The target is ribonuclease VapC, and the binder is an antibody Fv made of a VH and a VL chain.

Target sequence: MIFDTSFVIDVMAGETKAVEKLKEVIKNGEPEIVTAPTIFELFSGLAQSSKPELERKKILSALSRMTVWHLEAEAAERGGEVDGLLIKSGNQIDPIDSMIAGIAFSKGEKILTRDKHFSKVAGLKTESW

Starting binder, each chain numbered sequentially from its own first residue: VH: EVQLLESGGGLVQPGGSLRLSCAASGFLFYFYAMSWVRQAPGKGLEWVSAIKGPSGSAYYADSVKGRFTISRDNSKNTLYLQMNSLRDEDTAVYYCAKGVSATSSHSLGDWGQGTLVTVSS VL: DIQMTQSPSSLSASVGDRVTITCQASQDDGDDVNWYQQRPGKAPKLLIFETDNLQTGVPSRFSGSGSGTDFTFTISSLQPEDIATYYCQQDSAKTSTFGQGTKLEIK

Predicted starting complex, target first:
Amino acid sequence: MIFDTSFVIDVMAGETKAVEKLKEVIKNGEPEIVTAPTIFELFSGLAQSSKPELERKKILSALSRMTVWHLEAEAAERGGEVDGLLIKSGNQIDPIDSMIAGIAFSKGEKILTRDKHFSKVAGLKTESW
Amino acid sequence: EVQLLESGGGLVQPGGSLRLSCAASGFLFYFYAMSWVRQAPGKGLEWVSAIKGPSGSAYYADSVKGRFTISRDNSKNTLYLQMNSLRDEDTAVYYCAKGVSATSSHSLGDWGQGTLVTVSS
Amino acid sequence: DIQMTQSPSSLSASVGDRVTITCQASQDDGDDVNWYQQRPGKAPKLLIFETDNLQTGVPSRFSGSGSGTDFTFTISSLQPEDIATYYCQQDSAKTSTFGQGTKLEIK
């Protein structure tokens, strides 16, 4: 299960439904996966925050249990194709989301997300919490 | 505890401008989508605008598009609504609201008390 | 923007009654619907999100269901404190629309 950025943020905030979903993922023995593009997005937000040192500790604690998947060449190729086709069709999404989709396709893994923009990516498996 | 405090409402003439502010605390403001919702006196709720957290993407109701601009200052935990070319029909209480999740612009779990904008000659 | 049509516009019921409010979207975009309660002089309160998810701290007598263009909000056993106006809201990726509201009164 690839955790998108919004899920990680909601878990860090202690949101009841996100915490319950995380417990379910753990109970089911599913891998807790975060992607390098999500880590990039978290630290970009951190740099903008009013209390960056406090927020850094929270982010690092939340990530400490997760397996990091990278944007390798195959995932980057797939993500770039997703991004380009969506632009061509007038359905552009955030490039970070296209990269996460590329990683998901290259690994055959689903994305845990509430971001409805992922519904524009044909053939992508998603789950909500 | 999430807190949202709107300010900047008041009396303005048609064609005038106002800037609303919403001071936020108790959550990771920079990650959350934020929204403005208005309610004319004795009327129902009308969604006005939303802004996504990290991307800063902004969306508007057709009734305000081109006249209103939503923005945020993440270093000050403050949401703004710049309202230009105001009309009588823009008279309402304006609420600031926070989504239940970081990407949810429209599932509005926390609300401010509202600030009154009156557009009148 | 799509339109959200609530029915009824007003409703009077007795304590303990089952109350049903419906909301119809002008088109099916695959979107969910949220439900809000607004007491007189207060800010709205989220009750149900993503069609059937109960918000934390909301009593279990409130529920939501539906799909496509047709959505339903139910109070299983009406309580005196449930006097309010109720709104549905379309939950989409970009924009949103509220229904016109349903004013609920106790007989």
């Amino acid at each position: 299960m690839i955790f998108d950025t919004s899920f990680v943020i909601d878990v860090m905030a202690g949101e009841t439904k996100a915490v319950e979903k995380l417990k379910e993922v753990i109970k089911n023995g599913e891998p807790e996966i975060v992607t390098a593009p999500t880590i990039f997005e978290l630290f970009s937000g951190l740099a903008q925050s009013s209390k960056p040192e406090l927020e850094r500790k929270k982010i690092l604690s939340a990530l400490s249990r997760m397996t990091v998947w990278h944007l390798e060449a195959e995932a980057a190729e797939r993500g770039g194709e997703v991004d380009g086709l969506l632009i061509k069709s007038g359905n552009q999404i955030d490039p970070i989301d296209s990269m996460i989709a590329g990683i998901a396709f290259s690994k055959g893994e689903k994305i845990l997300t509430r971001d409805k923009h992922f519904s524009k990516v044909a053939g992508l498996k998603t789950e909500s919490w | 505890e999430v807190q949202l405090l709107e300010s900047g409402g008041g009396l303005v003439q048609p064609g005038g401008s106002l800037r609303l502010s919403c001071a936020a605390s108790g959550f990771l403001f920079y990650f959350y989508a934020m929204s403005w919702v208005r309610q004319a006196p004795g009327k129902g709720l009308e969604w006005v605008s939303a802004i996504k957290g990290p991307s800063g993407s902004a969306y508007y109701a057709d009734s305000v598009k081109g006249r209103f601009t939503i923005s945020r200052d993440n270093s000050k935990n403050t949401l703004y609504l710049q309202m230009n070319s105001l009309r009588d029909e823009d008279t309402a209480v304006y609420y600031c609201a926070k989504g239940v999740s970081a990407t949810s612009s429209h599932s509005l779990g926390d609300w401010g008390q509202g600030t009154l904008v009156t557009v009148s000659s | 923007d799509i339109q959200m049509t609530q029915s009824p516009s007003s409703l009077s019921a007795s304590v303990g009654d089952r109350v049903t409010i419906t909301c119809q979207a002008s088109q099916d975009d695959g979107d969910d619907v949220n439900w809000y309660q607004q007491r007189p002089g207060k800010a709205p309160k989220l009750l149900i999100f993503e069609t059937d998810n109960l918000q934390t701290g909301v009593p279990s007598r409130f529920s939501g269901s539906g799909s496509g263009t047709d959505f339903t909000f139910t109070i299983s056993s009406l309580q005196p404190e449930d006097i309010a106006t109720y709104y549905c809201q379309q939950d989409s990726a970009k924009t949103s629309t509220f229904g016109q509201g349903t004013k609920l009164e106790i007989k």

Every structure and every effect described here was worked out by computation on the modelled interface; none was measured by experiment.

Would the VH p.Leu28Phe variant bind the target weaker than the parent, or stronger? The parent here is the starting binder, and its Leu28, in CDR-H1, rests against the target's Glu55. Stronger, most likely: the prediction shows a plain gain. Phe28 reaches Met12, Ala13, Glu55 and Lys58 on the target, while VH Pro54 loses its contact with Glu41. The likely reason is size, since the larger aromatic ring can cover more of the surface than leucine does. The edit is kept, and this variant becomes the parent.

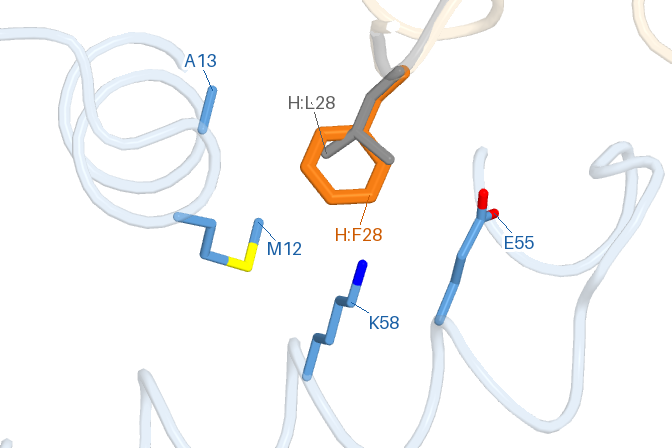
VH p.Leu28Phe, with the old side chain in gray, the new one in orange and the target's Met12, Ala13, Glu55 and Lys58 in blue. Here and below, any dashes link polar atoms that lie close in one sampled model; the description keeps to bonds found in a majority of the models.

Any binding benefit from VL p.Gln55Tyr together with VL p.Ala93Ser? Gln55, in CDR-L2, has no steady contact with the target; Ala93, in CDR-L3, packs against the target's His117. No predicted benefit, and no predicted harm. Tyr55 finds no steady partner either, and Ser93 makes only a slight contact with His117. Presumably neither position carries much of the binding, although two edits made together could also mask each other. The parent stays as it was.

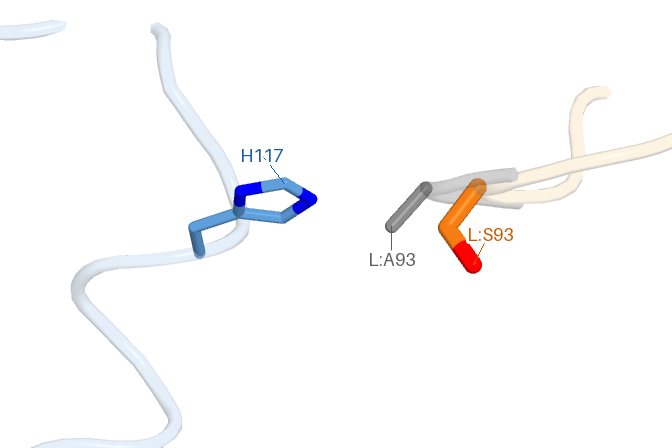
VL p.Ala93Ser beside the target's His117.

Hypothetically, would VH p.Phe28His make this binder worse at binding the target, or better? Phe28 is the residue gained earlier in CDR-H1, lying over the target's Met12, Ala13, Glu55 and Lys58. Worse, by a large predicted margin. The model no longer places the variant reliably on the target, so there are no new contacts to compare. A plausible reason is that histidine is smaller and more polar than phenylalanine, and so a poorer cover for this surface. Phe28 stays.

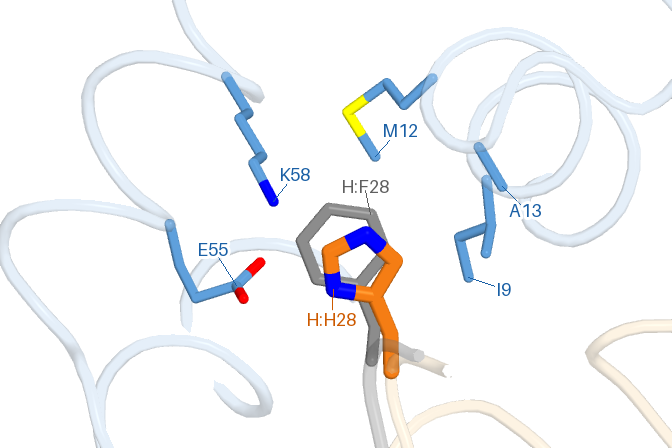
VH p.Phe28His, with the target's Ile9, Met12, Ala13, Glu55 and Lys58.

Would a variant with VH p.Tyr30Trp and VH p.Ala102Leu bind the target weaker than the parent, or stronger? Tyr30, in CDR-H1, packs against the target's Gly45, Leu46, Ser49 and Glu55 and also hydrogen-bonds to Glu55. Ala102, in CDR-H3, sits against Ser6 and Ile9. Weaker, most likely, and by a large margin. The prediction offers no dependable placement for either new side chain. Both replacements are bulkier, so crowding is a reasonable guess, but the pair cannot say which edit does the damage. Neither is carried forward.

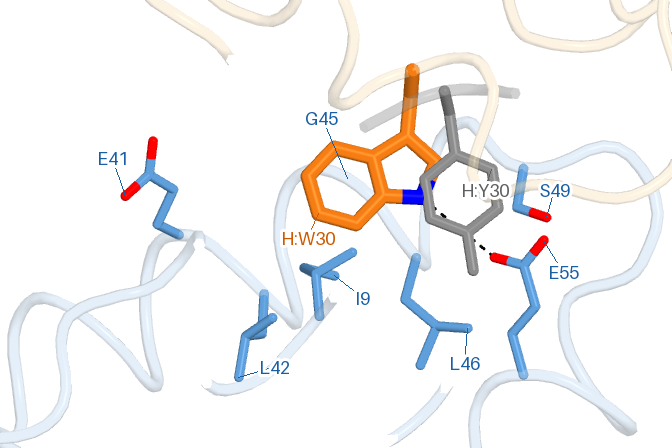
VH p.Tyr30Trp, with the target's Ile9, Glu41, Leu42, Gly45, Leu46, Ser49 and Glu55.

Any binding benefit from VH p.Ser101Phe combined with VL p.Phe49Trp? In the parent, Ser101 of CDR-H3 only grazes the target's Asp10 and Arg114, and Phe49, a VL framework residue, lightly meets Lys17 and Arg114. None is predicted, nor any harm: the two designs come out about equal. Yet Phe101 now packs on Glu15 and Arg114, Trp49 packs on Lys17 and Arg114, and the backbone of VH Ser75 gains a hydrogen bond to the backbone of Gln48. The contacts don't explain why this extra coverage brings no gain. The parent is unchanged.

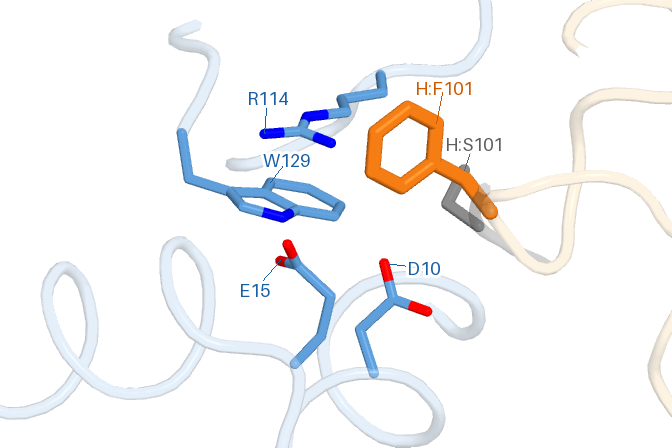
VH p.Ser101Phe, with the target's Asp10, Glu15, Arg114 and Trp129.

Hypothetically, would VL p.Asp91Pro make this binder worse at binding the target, or better? Asp91, in CDR-L3, forms a salt bridge with the target's Lys116, and its backbone hydrogen-bonds to the same lysine. Neither better nor worse, according to the prediction. Pro91 has no steady contact with the target, and VH Thr103 lets go of Asp115, while the backbones of VH Ser75 and the target's Gln48 become hydrogen-bonded. The salt bridge probably contributes little overall, or its loss is offset elsewhere. Asp91 remains in the parent.

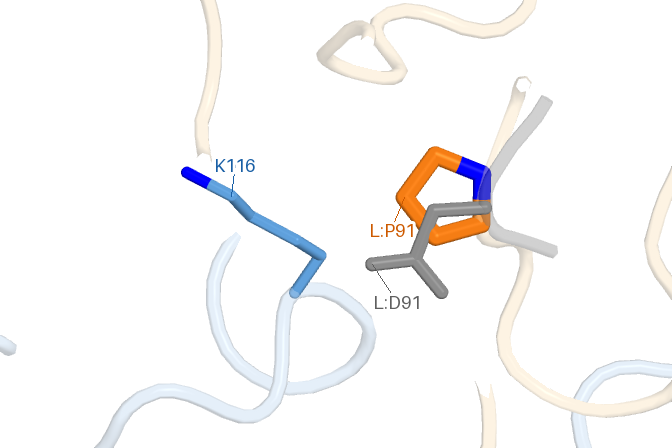
VL p.Asp91Pro beside the target's Lys116.

Would the VL p.Ala93Ile variant bind the target weaker than the parent, or stronger? Ala93 sits in CDR-L3, against the target's His117. Probably neither; the two are predicted to be roughly equal. Ile93 packs on the same histidine, so the larger greasy side chain adds no new partner, which may be why nothing changes. The parent keeps Ala93.

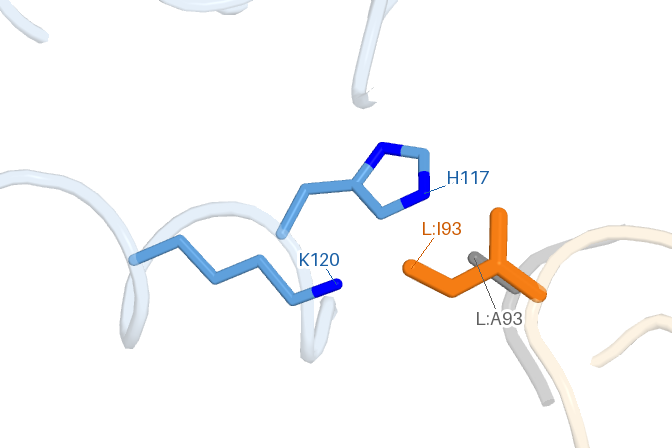
VL p.Ala93Ile, with the target's His117 and Lys120.

Any binding benefit from VH p.Pro54Arg and VH p.Val100Phe together? Pro54, in CDR-H2, only brushes the target's Gln48, and Val100, in CDR-H3, has no steady contact. Yes, a plain predicted benefit. Arg54 packs on Thr5, hydrogen-bonds to Ser6 and forms a salt bridge with Glu41, while Phe100 packs on Glu15. The binder also shifts on the target: VH Phe28 gains Ile9, Gly45 and Leu46 but leaves Lys58, and VH Thr103 leaves Asp115. A positive side chain facing an acidic one is a likely source of the gain, though the pair leaves the credit shared. Both edits enter the new parent.

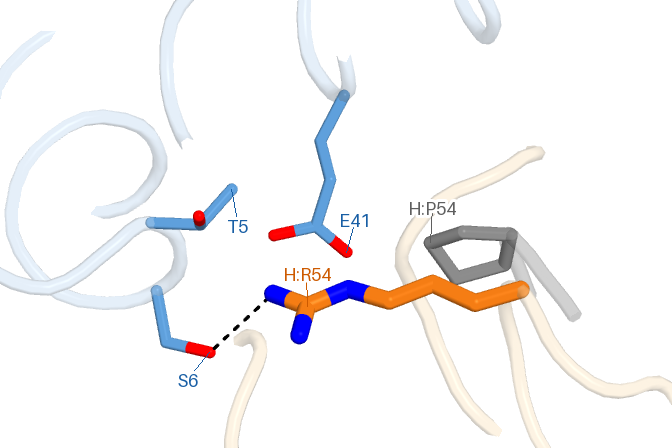
VH p.Pro54Arg, with the target's Thr5, Ser6 and Glu41.

Hypothetically, would VH p.Phe31Ile plus VH p.Tyr32Asp make this binder worse at binding the target, or better? These CDR-H1 neighbors both touch the target: Phe31 packs on Ile9, Glu41, Leu42 and Gly45, and Tyr32 packs on Ile9. Worse, with a large predicted loss. The modelled complex gives neither new residue a trustworthy position. The two edits remove two aromatic rings from a partly greasy patch, which probably matters, but their separate effects stay unknown. Phe31 and Tyr32 are retained.

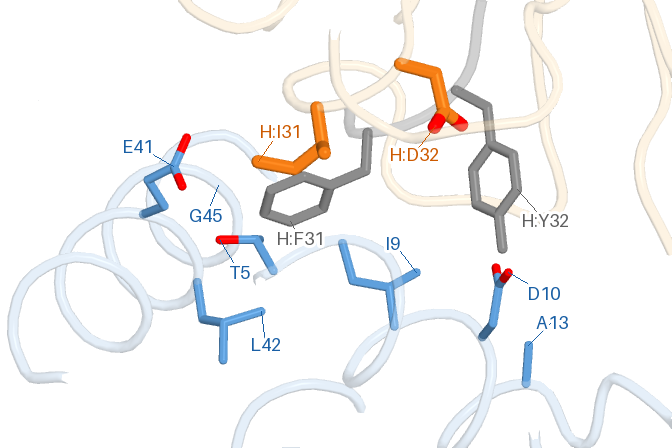
VH p.Phe31Ile and VH p.Tyr32Asp, with the target's Thr5, Ile9, Asp10, Ala13, Glu41, Leu42 and Gly45.

Would the VL p.Gly30Gln variant bind the target weaker than the parent, or stronger? Gly30, in CDR-L1, comes only marginally near the target's Lys116. Probably neither; the prediction puts them level. Gln30 has no steady contact with the target, so the longer polar side chain seems to find nothing to hold. The parent stays as it is.

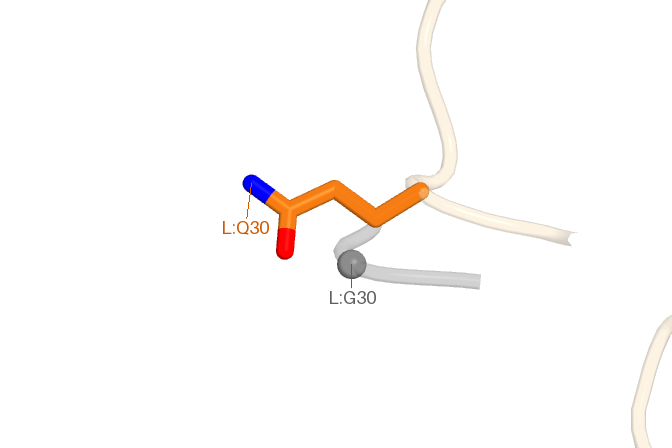
VL p.Gly30Gln, with no target residue close enough to be drawn.

Any binding benefit from VH p.Phe100Asn? Phe100 arrived in CDR-H3 alongside Arg54, and it packs on the target's Glu15. No predicted benefit, no predicted harm. Asn100 makes no steady contact, so the ring's packing on Glu15 probably adds little. That hints that Arg54 matters more in the earlier pair, without proving it, because neither of those edits is tested alone. Phe100 stays in the parent.

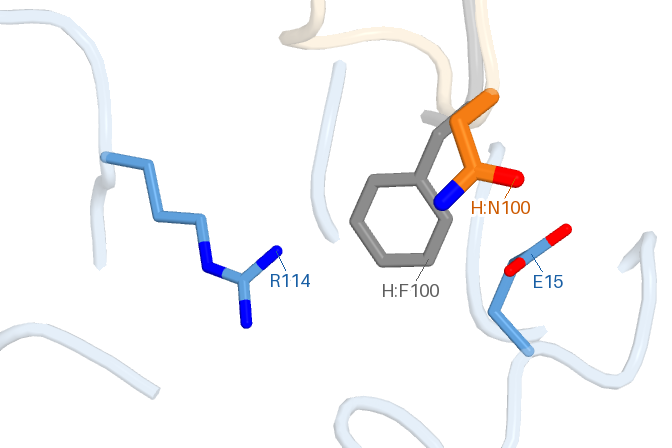
VH p.Phe100Asn, with the target's Glu15 and Arg114.

Hypothetically, would VH p.Ser104Asp make this binder worse at binding the target, or better? Ser104 lies in CDR-H3 and has no steady contact with the target. Better, by a plain predicted margin. The new side chain itself doesn't explain this, since Asp104 sits close to the target's Asp115, a pairing of like charges that should be unfavorable. Elsewhere, VH Ser101 gains a hydrogen bond to Asp10, the backbone of VH Ala102 gains one to Ser6, and VH Phe28 returns to Lys58 while leaving Ile9, Gly45 and Leu46. The gain may come from these rearrangements. The edit is kept, giving a new parent.

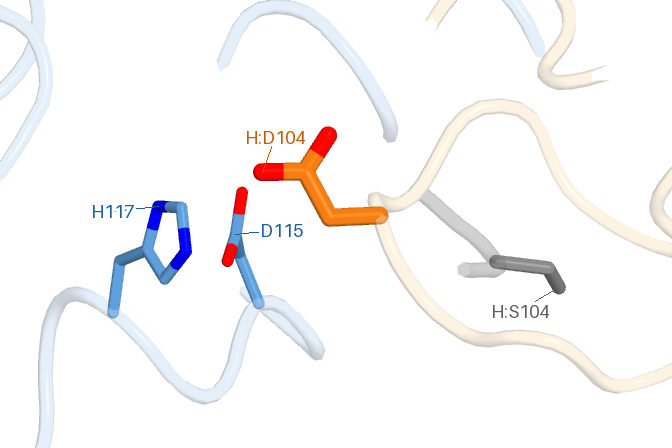
VH p.Ser104Asp, with the old binder laid onto the new pose and the target's Asp115 and His117 shown.

Would a variant with VH p.Phe31Gln and VL p.Glu50Asp bind the target weaker than the parent, or stronger? Phe31, in CDR-H1, packs on the target's Ile9 and Leu42; Glu50, in CDR-L2, scarcely meets Arg114. Weaker, most likely, and by a large margin. Gln31 still packs on Ile9, and its side chain hydrogen-bonds to the backbone of Glu41, but Leu42 is lost. Asp50 packs on Lys116 and forms a salt bridge with it. The binder also shifts, costing the hydrogen bonds from VH Ser101 to Asp10 and from the backbone of VH Ala102 to Ser6. Glutamine's lack of an aromatic ring is a likely part of the problem, but the edits are not separated. Neither is adopted.

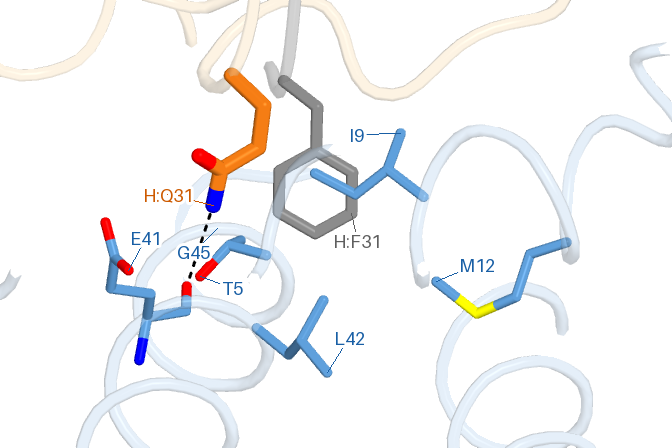
VH p.Phe31Gln, with the target's Thr5, Ile9, Met12, Glu41, Leu42 and Gly45.

Any binding benefit from VL p.Glu50Gln? Glu50, in CDR-L2, makes only a faint contact with the target's Arg114. None predicted, and no liability either. The side chain of Gln50 hydrogen-bonds to the backbone of Arg114, but the backbone of VH Ala102 loses its bond to Ser6, and VL Phe49 no longer packs on Lys17. The new bond is perhaps balanced by those losses. Glu50 stays.

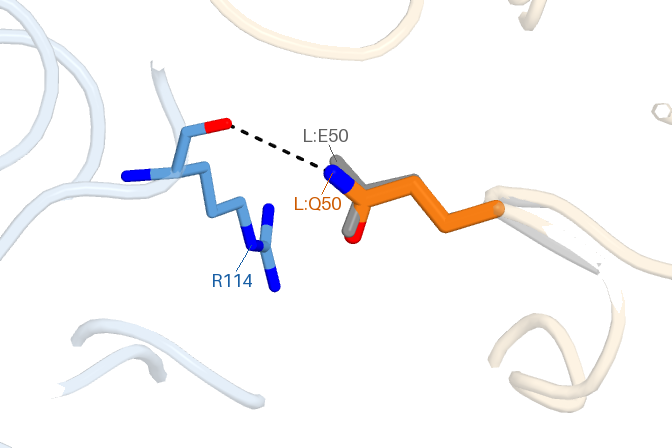
VL p.Glu50Gln beside the target's Arg114.

Hypothetically, would VH p.Phe28Tyr with VH p.Tyr30Leu make this binder worse at binding the target, or better? In CDR-H1, Phe28 packs on the target's Met12, Glu55 and Lys58. Tyr30 packs on Gly45, Leu46, Ser49 and Glu55, and hydrogen-bonds to Glu55. Worse, with a large predicted loss. Tyr28 keeps all three of its predecessor's partners, whereas Leu30 keeps only Gly45 and Ser49. The backbone of VH Ala102 also loses its hydrogen bond to Ser6. Leucine has no polar group to bond with Glu55, which makes position 30 the likelier culprit, though the pair doesn't settle it. The parent is unchanged.

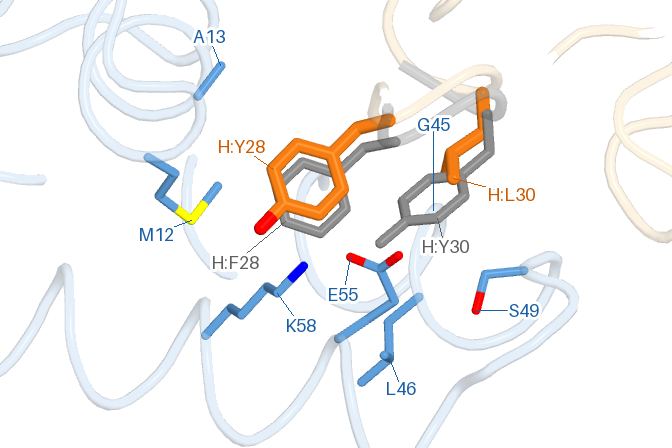
VH p.Phe28Tyr and VH p.Tyr30Leu, with the target's Met12, Ala13, Gly45, Leu46, Ser49, Glu55 and Lys58.

Would the VH p.Ala102Asn variant bind the target weaker than the parent, or stronger? Ala102, in CDR-H3, packs on the target's Ser6 and Ile9, and its backbone hydrogen-bonds to Ser6 and Asp10. Weaker, most likely, by a large margin. Asn102 hydrogen-bonds to Glu41 instead. VH Ser101 loses its bond to Asp10 and VH Thr103 its packing on Arg114, even as VH Tyr32 bonds to Asp10 and VL Asp91 forms a salt bridge with Lys116. A bulkier, polar side chain probably doesn't suit the close position that alanine fills. Ala102 stays.

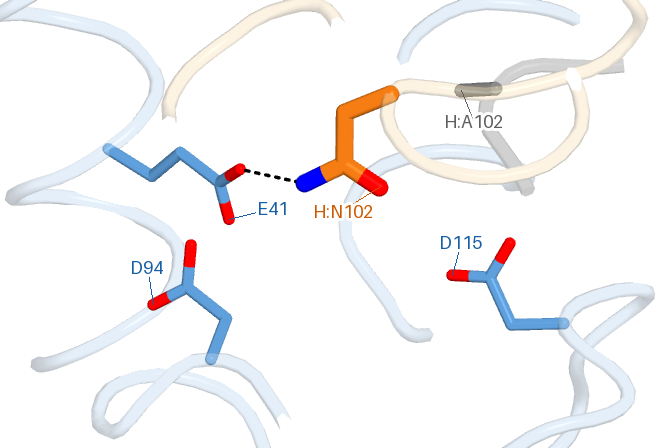
VH p.Ala102Asn, with the old binder laid onto the new pose and the target's Glu41, Asp94 and Asp115 shown.

Which design is the overall best? It is the last parent, carrying VH p.Leu28Phe, p.Pro54Arg, p.Val100Phe and p.Ser104Asp, and it is predicted to bind far better than the starting binder, with moderate confidence in the modelled interface.

Final binder: VH: EVQLLESGGGLVQPGGSLRLSCAASGFFFYFYAMSWVRQAPGKGLEWVSAIKGRSGSAYYADSVKGRFTISRDNSKNTLYLQMNSLRDEDTAVYYCAKGFSATDSHSLGDWGQGTLVTVSS VL: DIQMTQSPSSLSASVGDRVTITCQASQDDGDDVNWYQQRPGKAPKLLIFETDNLQTGVPSRFSGSGSGTDFTFTISSLQPEDIATYYCQQDSAKTSTFGQGTKLEIK

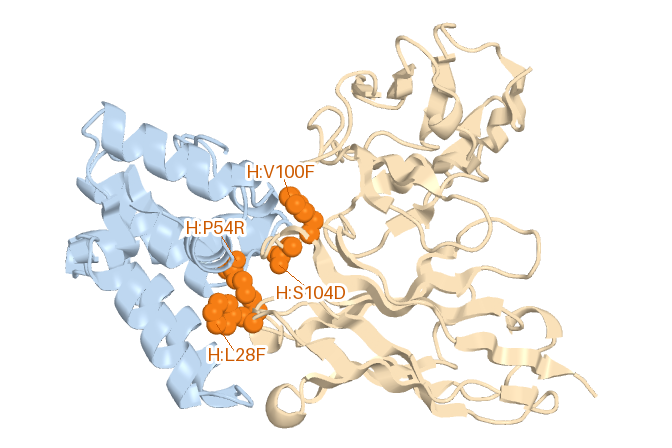
The whole final complex, with the target in pale blue, the binder in pale orange and the side chains that differ from the start as orange spheres.

What does this target want from a binder? The predictions favor a VH-led interface, with CDR-H1 at its center. Position 28 favors phenylalanine over leucine or histidine, covering Met12, Glu55 and Lys58; tyrosine keeps those contacts but is tried only alongside a harmful or harmless change at 30, so its own effect is open. Tyr30 looks worth keeping for its packing and its bond to Glu55, and Phe31 and Tyr32 for their aromatic contact around Ile9. The evidence at 30, 31 and 32 comes entirely from paired edits, so it is suggestive rather than firm.

In CDR-H2, the predictions favor a positive side chain at 54, where Arg54 meets the acidic residues Glu41, Asp97 and Asp115 in the final model. In CDR-H3, they favor a small residue at 102: asparagine alone is costly, and leucine fails as part of a pair. Aspartate at 104 is favored despite its closeness to Asp115, for reasons the contacts leave unclear, while position 100 tolerates both phenylalanine and asparagine.

The VL edits tried singly, at 30, 50, 91 and 93, change little, so those positions look like poor places to seek large gains, at least with the side chains tried. What to avoid, on these predictions, is trading away the CDR-H1 aromatics or enlarging residue 102. New contacts alone are no guarantee either: several variants gain them without any predicted improvement.